Recognition of a Methanolinea Brix domain protein by a helical minibinder

The target was a Brix domain-containing protein from an unclassified Methanolinea. Its site combined a largely nonpolar patch, formed by a helix and neighboring loops, with a rim of charged residues, mostly basic.

The target sequence, possibly one domain of the protein, was: MTIVTTSRKPVPELRSLAKDLAFATGCRYVLRGKMGLSAIQSIDPVFLLFSLEKKDFRMQLLDHGTVQSDHLIRVEETCIRPDEMTAGLFLSNQSVYEELEPYIPVKLSGEPEGLLVFDGTRKRRYILRMVPHEA

The starting minibinder, 71 residues long, was: QSRLARMKEALLEAIEQRQARGEGDPYFLETVAEQLEIGDTDEEDLEGYLEFVKIWDPDLYEEYQRIRRRQ

The two are predicted to dock like this:
């Protein structure tokens, strides 16, 4: 069971993506507002944090203050899905799957290498490019 | 009372009943309830929320439908 939140003052695109991902994974979306990270940790010490780093989005999974997964995220496409919504995050990278699977519903799939795909509200399908954050 | 308002009311009532019984995932229930209360949820947004409710809490979805049928 995990919460999803953002950095303070997220751009609208980032807020929408984080909220849709929370729905896609059955996580709780927590509006960041003015809360510091210690307040977020008081709600749940396990959370996904979406932030803006220069021009890239960043997705971090934190567990009791330790970063378990850390990626730069680029929205490669957002499209209208033609079929019924499918819950969960779909990816092909085994390492990312293993980092996330203990915390959120992820599924290994036939997605192209480096992509993360999930469905959101309003029939949206997100296709994200994930790159490890190494600094 | 509009169709959207009746849908929102039914879903909120179902959430409240489940919360009162200590059922369902409180994190998910709170997320859905908060989205319904924040404001400009239109019918397309609500339909999306219901799709996720059906997946993550099918008992909530059944209660929602029961309440809707009584309206």
């Amino acid at each position: 069971m995990t919460i999803v939140t953002t950095s303070r003052k997220p751009v609208p695109e980032l807020r929408s993506l984080a909220k849709d991902l929370a729905f896609a994974t059955g996580c709780r979306y927590v509006l960041r507002g003015k809360m510091g990270l210690s307040a977020i940790q008081s709600i749940d010490p396990v959370f996904l944090l979406f932030s803006l780093e220069k021009k890239d989005f960043r997705m971090q999974l934190l567990d009791h203050g330790t970063v378990q997964s850390d990626h730069l995220i680029r929205v490669e496409e957002t499209c209208i899905r033609p079929d019924e919504m499918t819950a969960g995050l779909f990816l092909s990278n085994q390492s990312v799957y293993e980092e996330l699977e203990p915390y959120i519903p992820v599924k290994l799939s036939g997605e192209p290498e480096g992509l993360l795909v999930f469905d959101g509200t309003r029939k949206r399908r997100y296709i994200l490019r994930m790159v490890p954050h190494e600094a | 009372q509009s169709r959207l308002a009746r849908m929102k009311e039914a879903l909120l009532e179902a959430i409240e009943q489940r919360q009162a019984r200590g059922e369902g995932d409180p994190y998910f229930l709170e997320t859905v309830a908060e989205q319904l209360e924040i404001g400009d949820t239109d019918e397309e947004d609500l339909e999306g929320y219901l799709e996720f409710v059906k997946i993550w809490d099918p008992d909530l979805y059944e209660e929602y439908q029961r309440i809707r049928r009584r309206q």

In the starting complex, binder F28 and T31 on helix 2 and Y49, F52 and W56 on helix 3 gathered around target F23. Binder Y27 lay against the target's N-terminus, while the acidic binder residues D42, E44 and D45 paired with target R122.

All structures were computer models, and all effects on binding were predicted from them rather than measured. Each mutant was made from, and compared with, the best design so far, called the template. Changes always refer to the binder.

When F52Y was put into the binder, predicted affinity fell. F52 had nestled among target F23, A24, M85 and G120. The mutant could not be placed reliably, so its contacts were unknown, but a hydroxyl in this nonpolar recess might have had to shed water without finding a hydrogen-bond partner.

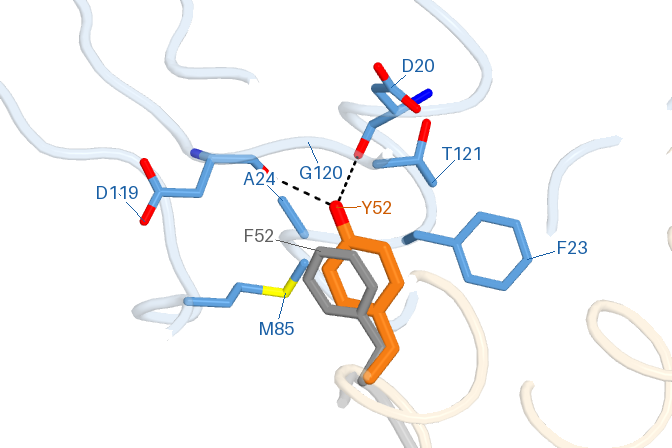
F52Y is shown near target F23, A24, M85 and G120, with the old side chain gray, the new one orange and target residues blue. The close-ups each come from a single predicted structure, whose polar contacts are dashed; a bond that most other predictions lack is treated as absent in the text.

The F28W/D42E mutant looked like a step backward in predicted binding. The larger ring at position 28 lay on target G26 instead of F23, and the longer acid at loop position 42 lost the salt bridge to target R122. Binder Y27 also lost its packing on target M1 and I3 and its hydrogen bond to D44. The tryptophan may have disturbed its neighbor, though either change could have been responsible.

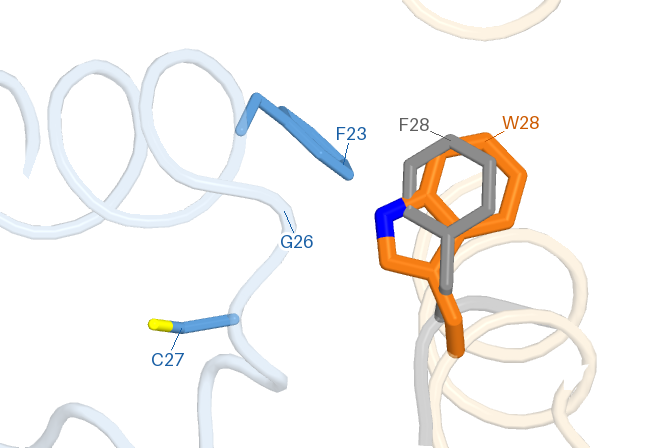
F28W is shown beside target F23, G26 and C27.

D42N/E44Q was predicted to be about as tight as the template, which was kept. Replacing both acids with amides removed their salt bridges to target R122, leaving Q44 just grazing target D83 and E84. The binder shifted: its Y27 traded target M1, I3 and R28 for Y29, and its Q35 reached target T121 and hydrogen-bonded to the R122 backbone. These new contacts may have offset the losses.

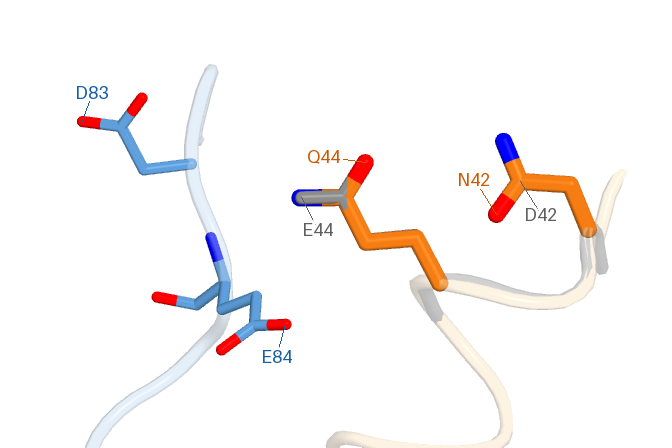
D42N/E44Q is shown near target D83 and E84, with the old binder superimposed on the new pose.

I15V probably impaired binding, according to the models. Neither residue at this helix 1 position made lasting contact with the target, and binder E30 and T31 actually gained packing on target R28. The contacts did not explain the decline.

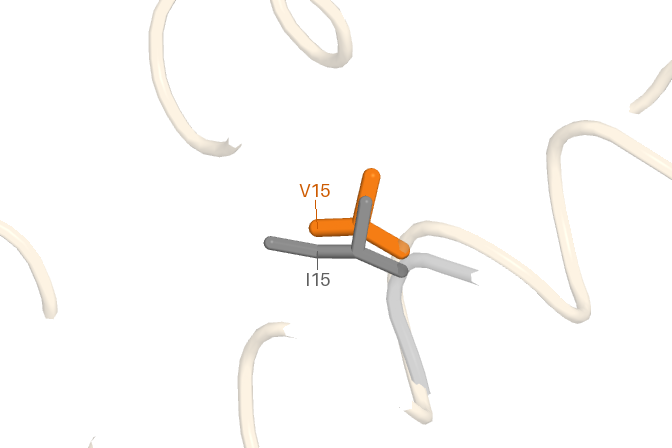
I15V is shown with no target residue near enough to draw.

With Y27E, computed affinity was diminished relative to the template. The tyrosine had rested on target M1, I3, R28 and D44 and hydrogen-bonded to D44. Glutamate kept only the M1 packing and brought a negative charge close to that aspartate, a likely source of repulsion. Binder F28 and T31 also parted from target F23, and T31 lost its hydrogen bond to the target Y29 backbone. A new salt bridge from binder D40 to target K19 apparently did not compensate.

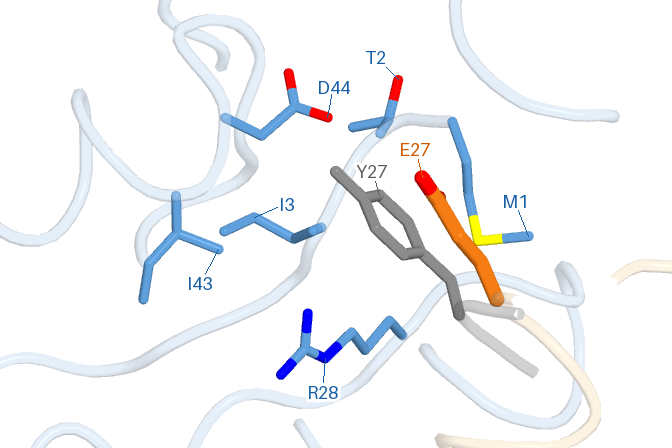
Y27E is shown among target M1, I3, R28 and D44.

Y27F/D42Y seemed to hurt predicted binding, and the mutant had no dependable placement. Phenylalanine lacked the hydroxyl that had bonded to target D44, and tyrosine lacked the charge that had paired with target R122. Either loss might have mattered.

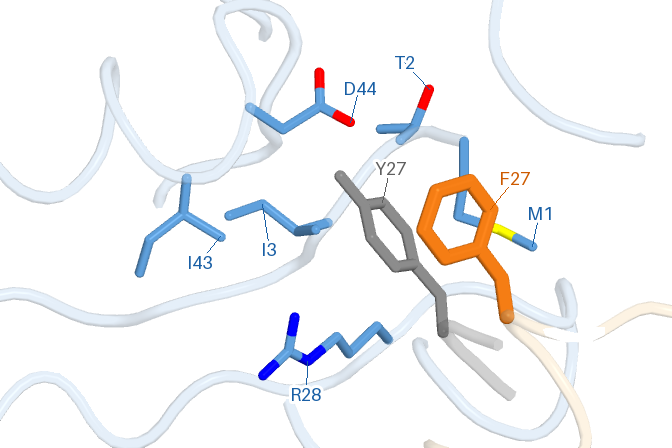
Y27F is shown among target M1, I3, R28 and D44.

When E51G was introduced, predicted affinity rose, and the mutant became the template. E51, on helix 3, had formed a salt bridge with target R81 and leaned on M85, whereas glycine only brushed M85. The lost contacts offered no explanation for the gain. Exposed salt bridges often contribute little, however, and removing a long side chain may have let the helix settle more comfortably.

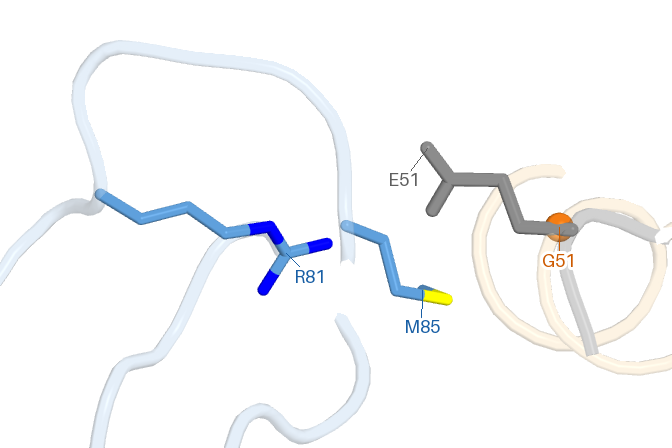
E51G is shown beside target R81 and M85.

The Q35L/D42N mutant looked like a large step backward in modelled binding and yielded no trustworthy complex. Q35, on helix 2, had touched target K19 and F23 and hydrogen-bonded to K19, a bond leucine could not make. Asparagine could not preserve the salt bridge to target R122. The earlier tolerance of D42N alongside E44Q cast suspicion on the leucine, but did not isolate it.

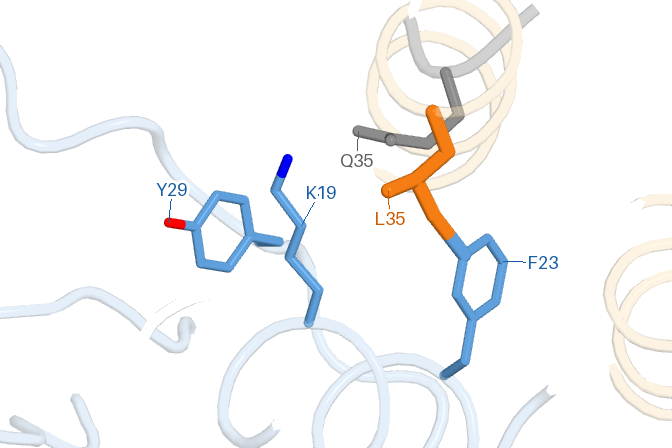
Q35L is shown near target K19, F23 and Y29.

E44D/F52L was predicted to be far looser than the template, and its binding geometry was uncertain. Aspartate shortened the side chain that had reached target R122, and leucine removed the ring lodged between target F23 and M85. Charge and hydrophobicity were conserved, which suggested that reach or shape mattered at one or both positions.

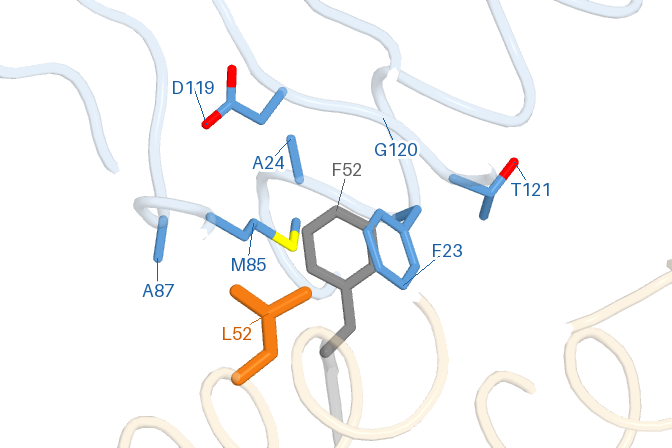
F52L is shown among target F23, A24, M85 and G120.

D25S/F28L probably made no difference to binding, as modelled, and was not carried forward. Loop residue D25 had lain against target M1, and F28 against target F23, but neither replacement held a stable contact. The ring at position 28 thus appeared dispensable, at least in this pairing.

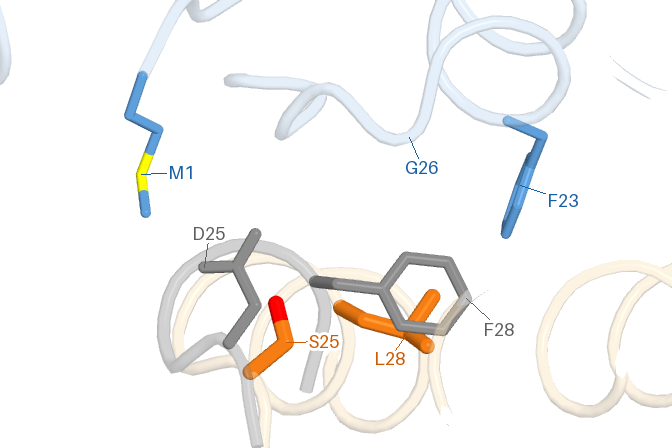
D25S/F28L is shown near target M1, F23 and G26.

With L12R/G51E, predicted affinity dropped below that of the template. The restored glutamate recovered its salt bridge to target R81 and its packing on M85, while position 12 on helix 1 stayed out of the interface. This agreed with the earlier preference for G51, although the arginine could also have unsettled the binder's fold.

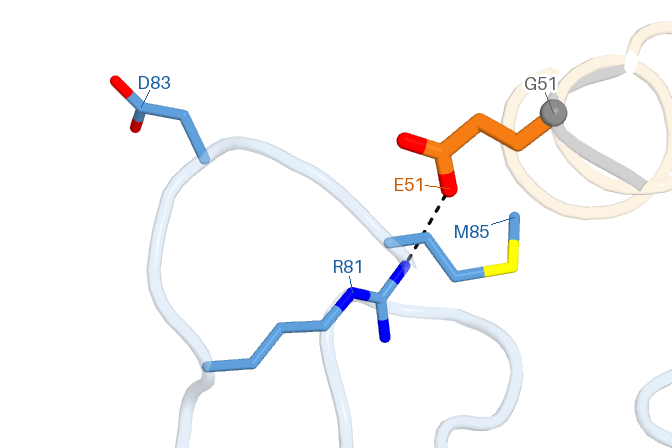
G51E is shown beside target R81, D83 and M85.

E44H/F52G seemed to hurt computed binding severely, and no reliable arrangement emerged. Histidine removed an acid facing target R122, while glycine gave up all the side-chain packing against target F23, A24, M85 and G120. An empty recess and a less stable helix were plausible causes, but the two changes were not separated.

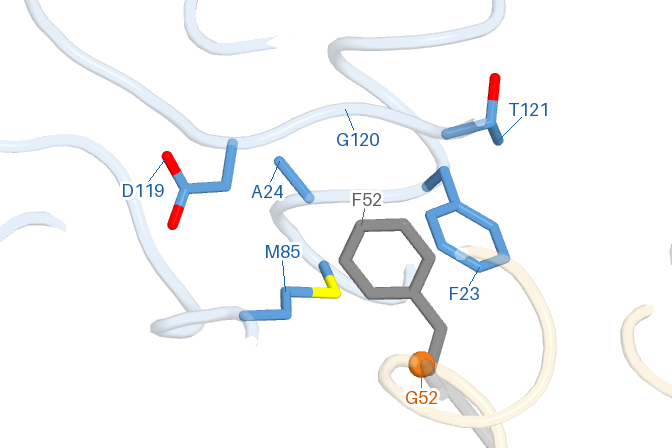
F52G is shown among target F23, A24, M85 and G120.

When E30Q/I38K was put into helix 2, predicted affinity rose, and both changes joined the template. Position 30 only skimmed target R28 before and after, and position 38 had no persistent target contact in either form. On helix 3, binder F52 gained packing on target A87. The benefit may have come indirectly from better seating of that ring, and could not be assigned to either change.

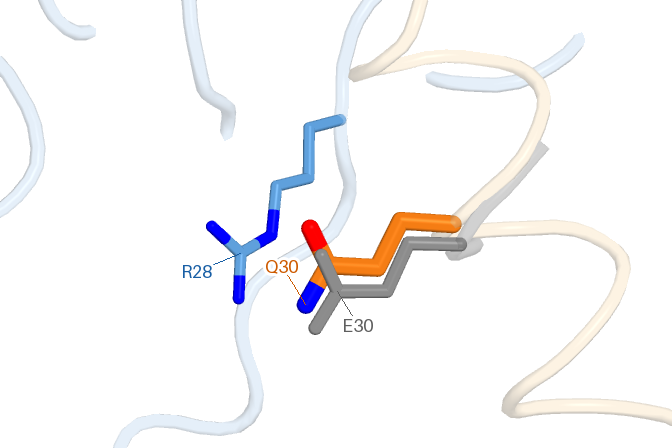
E30Q is shown beside target R28.

The Y49F mutant looked like a major setback for predicted binding. Phenylalanine lay on target F23 and T121 just as tyrosine had, but binder Q35 lost its hydrogen bond to target K19. The hydroxyl may have helped organize nearby polar groups, although the contacts scarcely accounted for so large an effect.

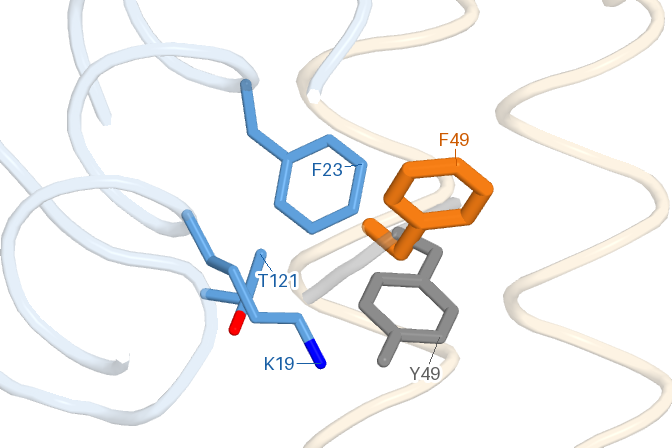
Y49F is shown near target K19, F23 and T121.

G48R/F52L was expected from the models to bind far more loosely than the template, and could not be positioned with confidence. G48, on helix 3, had lightly touched target M85 and T121, where arginine might have found little room. Leucine again replaced the ring at position 52, which by then contacted target F23, A24, M85, A87, G120 and T121. Crowding, lost packing or both could have contributed.

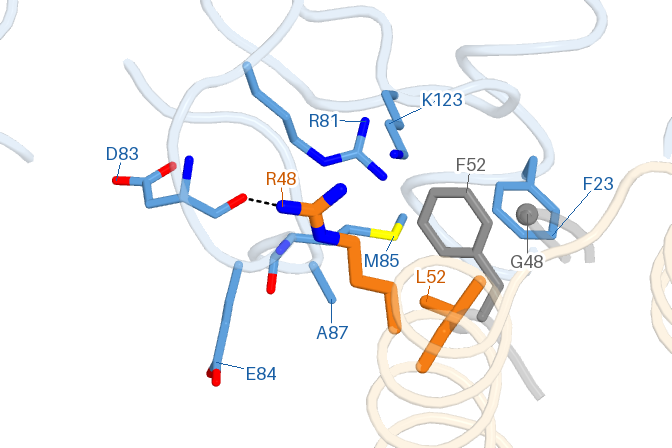
G48R/F52L is shown near target F23, R81, M85 and A87.

I15V/I67R probably improved binding, by prediction, and the pair entered the template. Neither position, on helices 1 and 4 respectively, engaged the target before or after. Elsewhere, binder Q35 gained packing on target K19, binder E44 formed a backbone-to-backbone hydrogen bond with target R122, and binder E47 made a salt bridge with target R81. I15V alone had been unfavorable in the starting design, so the gain presumably depended on I67R, the combination or the altered template.

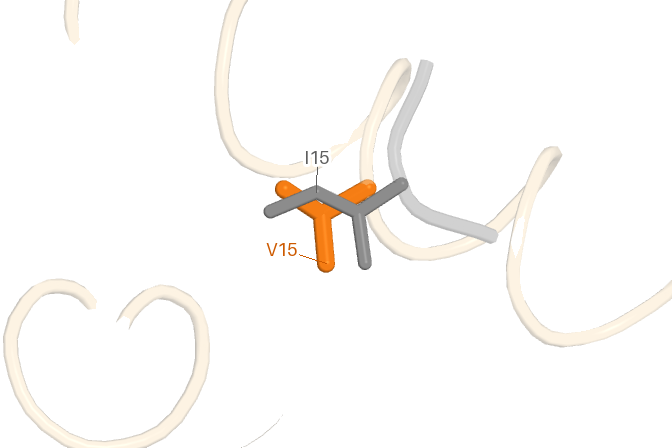
I15V is shown without target residues, none being close enough to draw.

With D25N/E34D, computed affinity improved over the template, and both changes were kept. D25 had by then only grazed target M1 and G26, whereas N25 hydrogen-bonded to the G26 backbone. Unlike a carboxylate, an amide can donate a hydrogen bond, which may have suited this loop. On helix 2, D34 kept a faint contact with target Y29 but none with R28. Binder T31 gained a hydrogen bond to the target C27 backbone, and binder F52 gained packing on target T121. Meanwhile, the hydrogen bond from binder Q35 to target K19 disappeared, as did the recently acquired E44 backbone bond and E47 salt bridge. Neither change was tested alone.

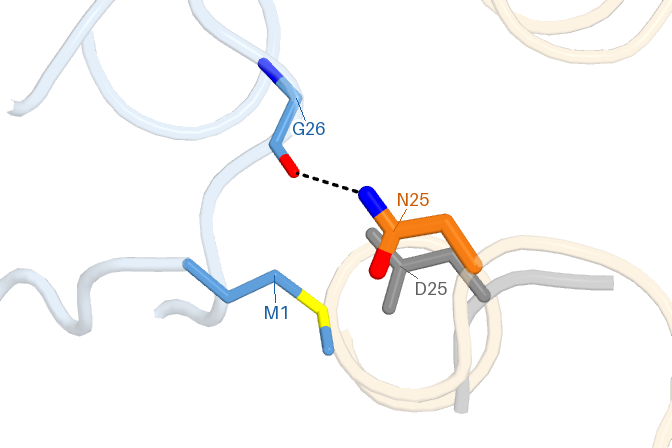
D25N is shown beside target M1 and G26.

This mutant was the best design overall. It carried I15V/D25N/E30Q/E34D/I38K/E51G/I67R, had a confidently modelled interface and was predicted to bind far better than the starting design.

Its sequence was: QSRLARMKEALLEAVEQRQARGEGNPYFLQTVADQLEKGDTDEEDLEGYLGFVKIWDPDLYEEYQRRRRRQ

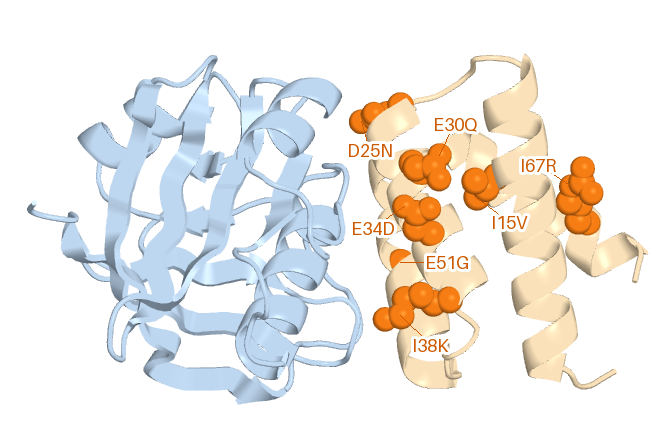
The final complex is shown with the target pale blue, the binder pale orange and the side chains that differ from the start as orange spheres.

The predictions favored a binder with an aromatic core around target F23. Binder F52 filled the recess extending to target M85 and A87, and every mutant that replaced it fared worse. Position 49 called for tyrosine over phenylalanine. Binder Y27 supplied both a ring for the target's N-terminal residues and a hydrogen bond to target D44. Binder W56 and T31 bonded to the target backbone and I55 covered target M85 and A87, although these three positions were never varied.

At the rim, the favored design kept a polar Q35 beside target K19 and the acids D42, E44 and D45 around target R122, though neutralizing the first two together was tolerated. The predictions preferred glycine to glutamate at position 51 and, as parts of paired changes, amides at positions 25 and 30. They argued against an acid at position 27, an added hydroxyl at 52 and a missing one at 49. Less certainly, because other changes accompanied them, they also disfavored a smaller residue at 52, tryptophan at 28, leucine at 35 and arginine at 48.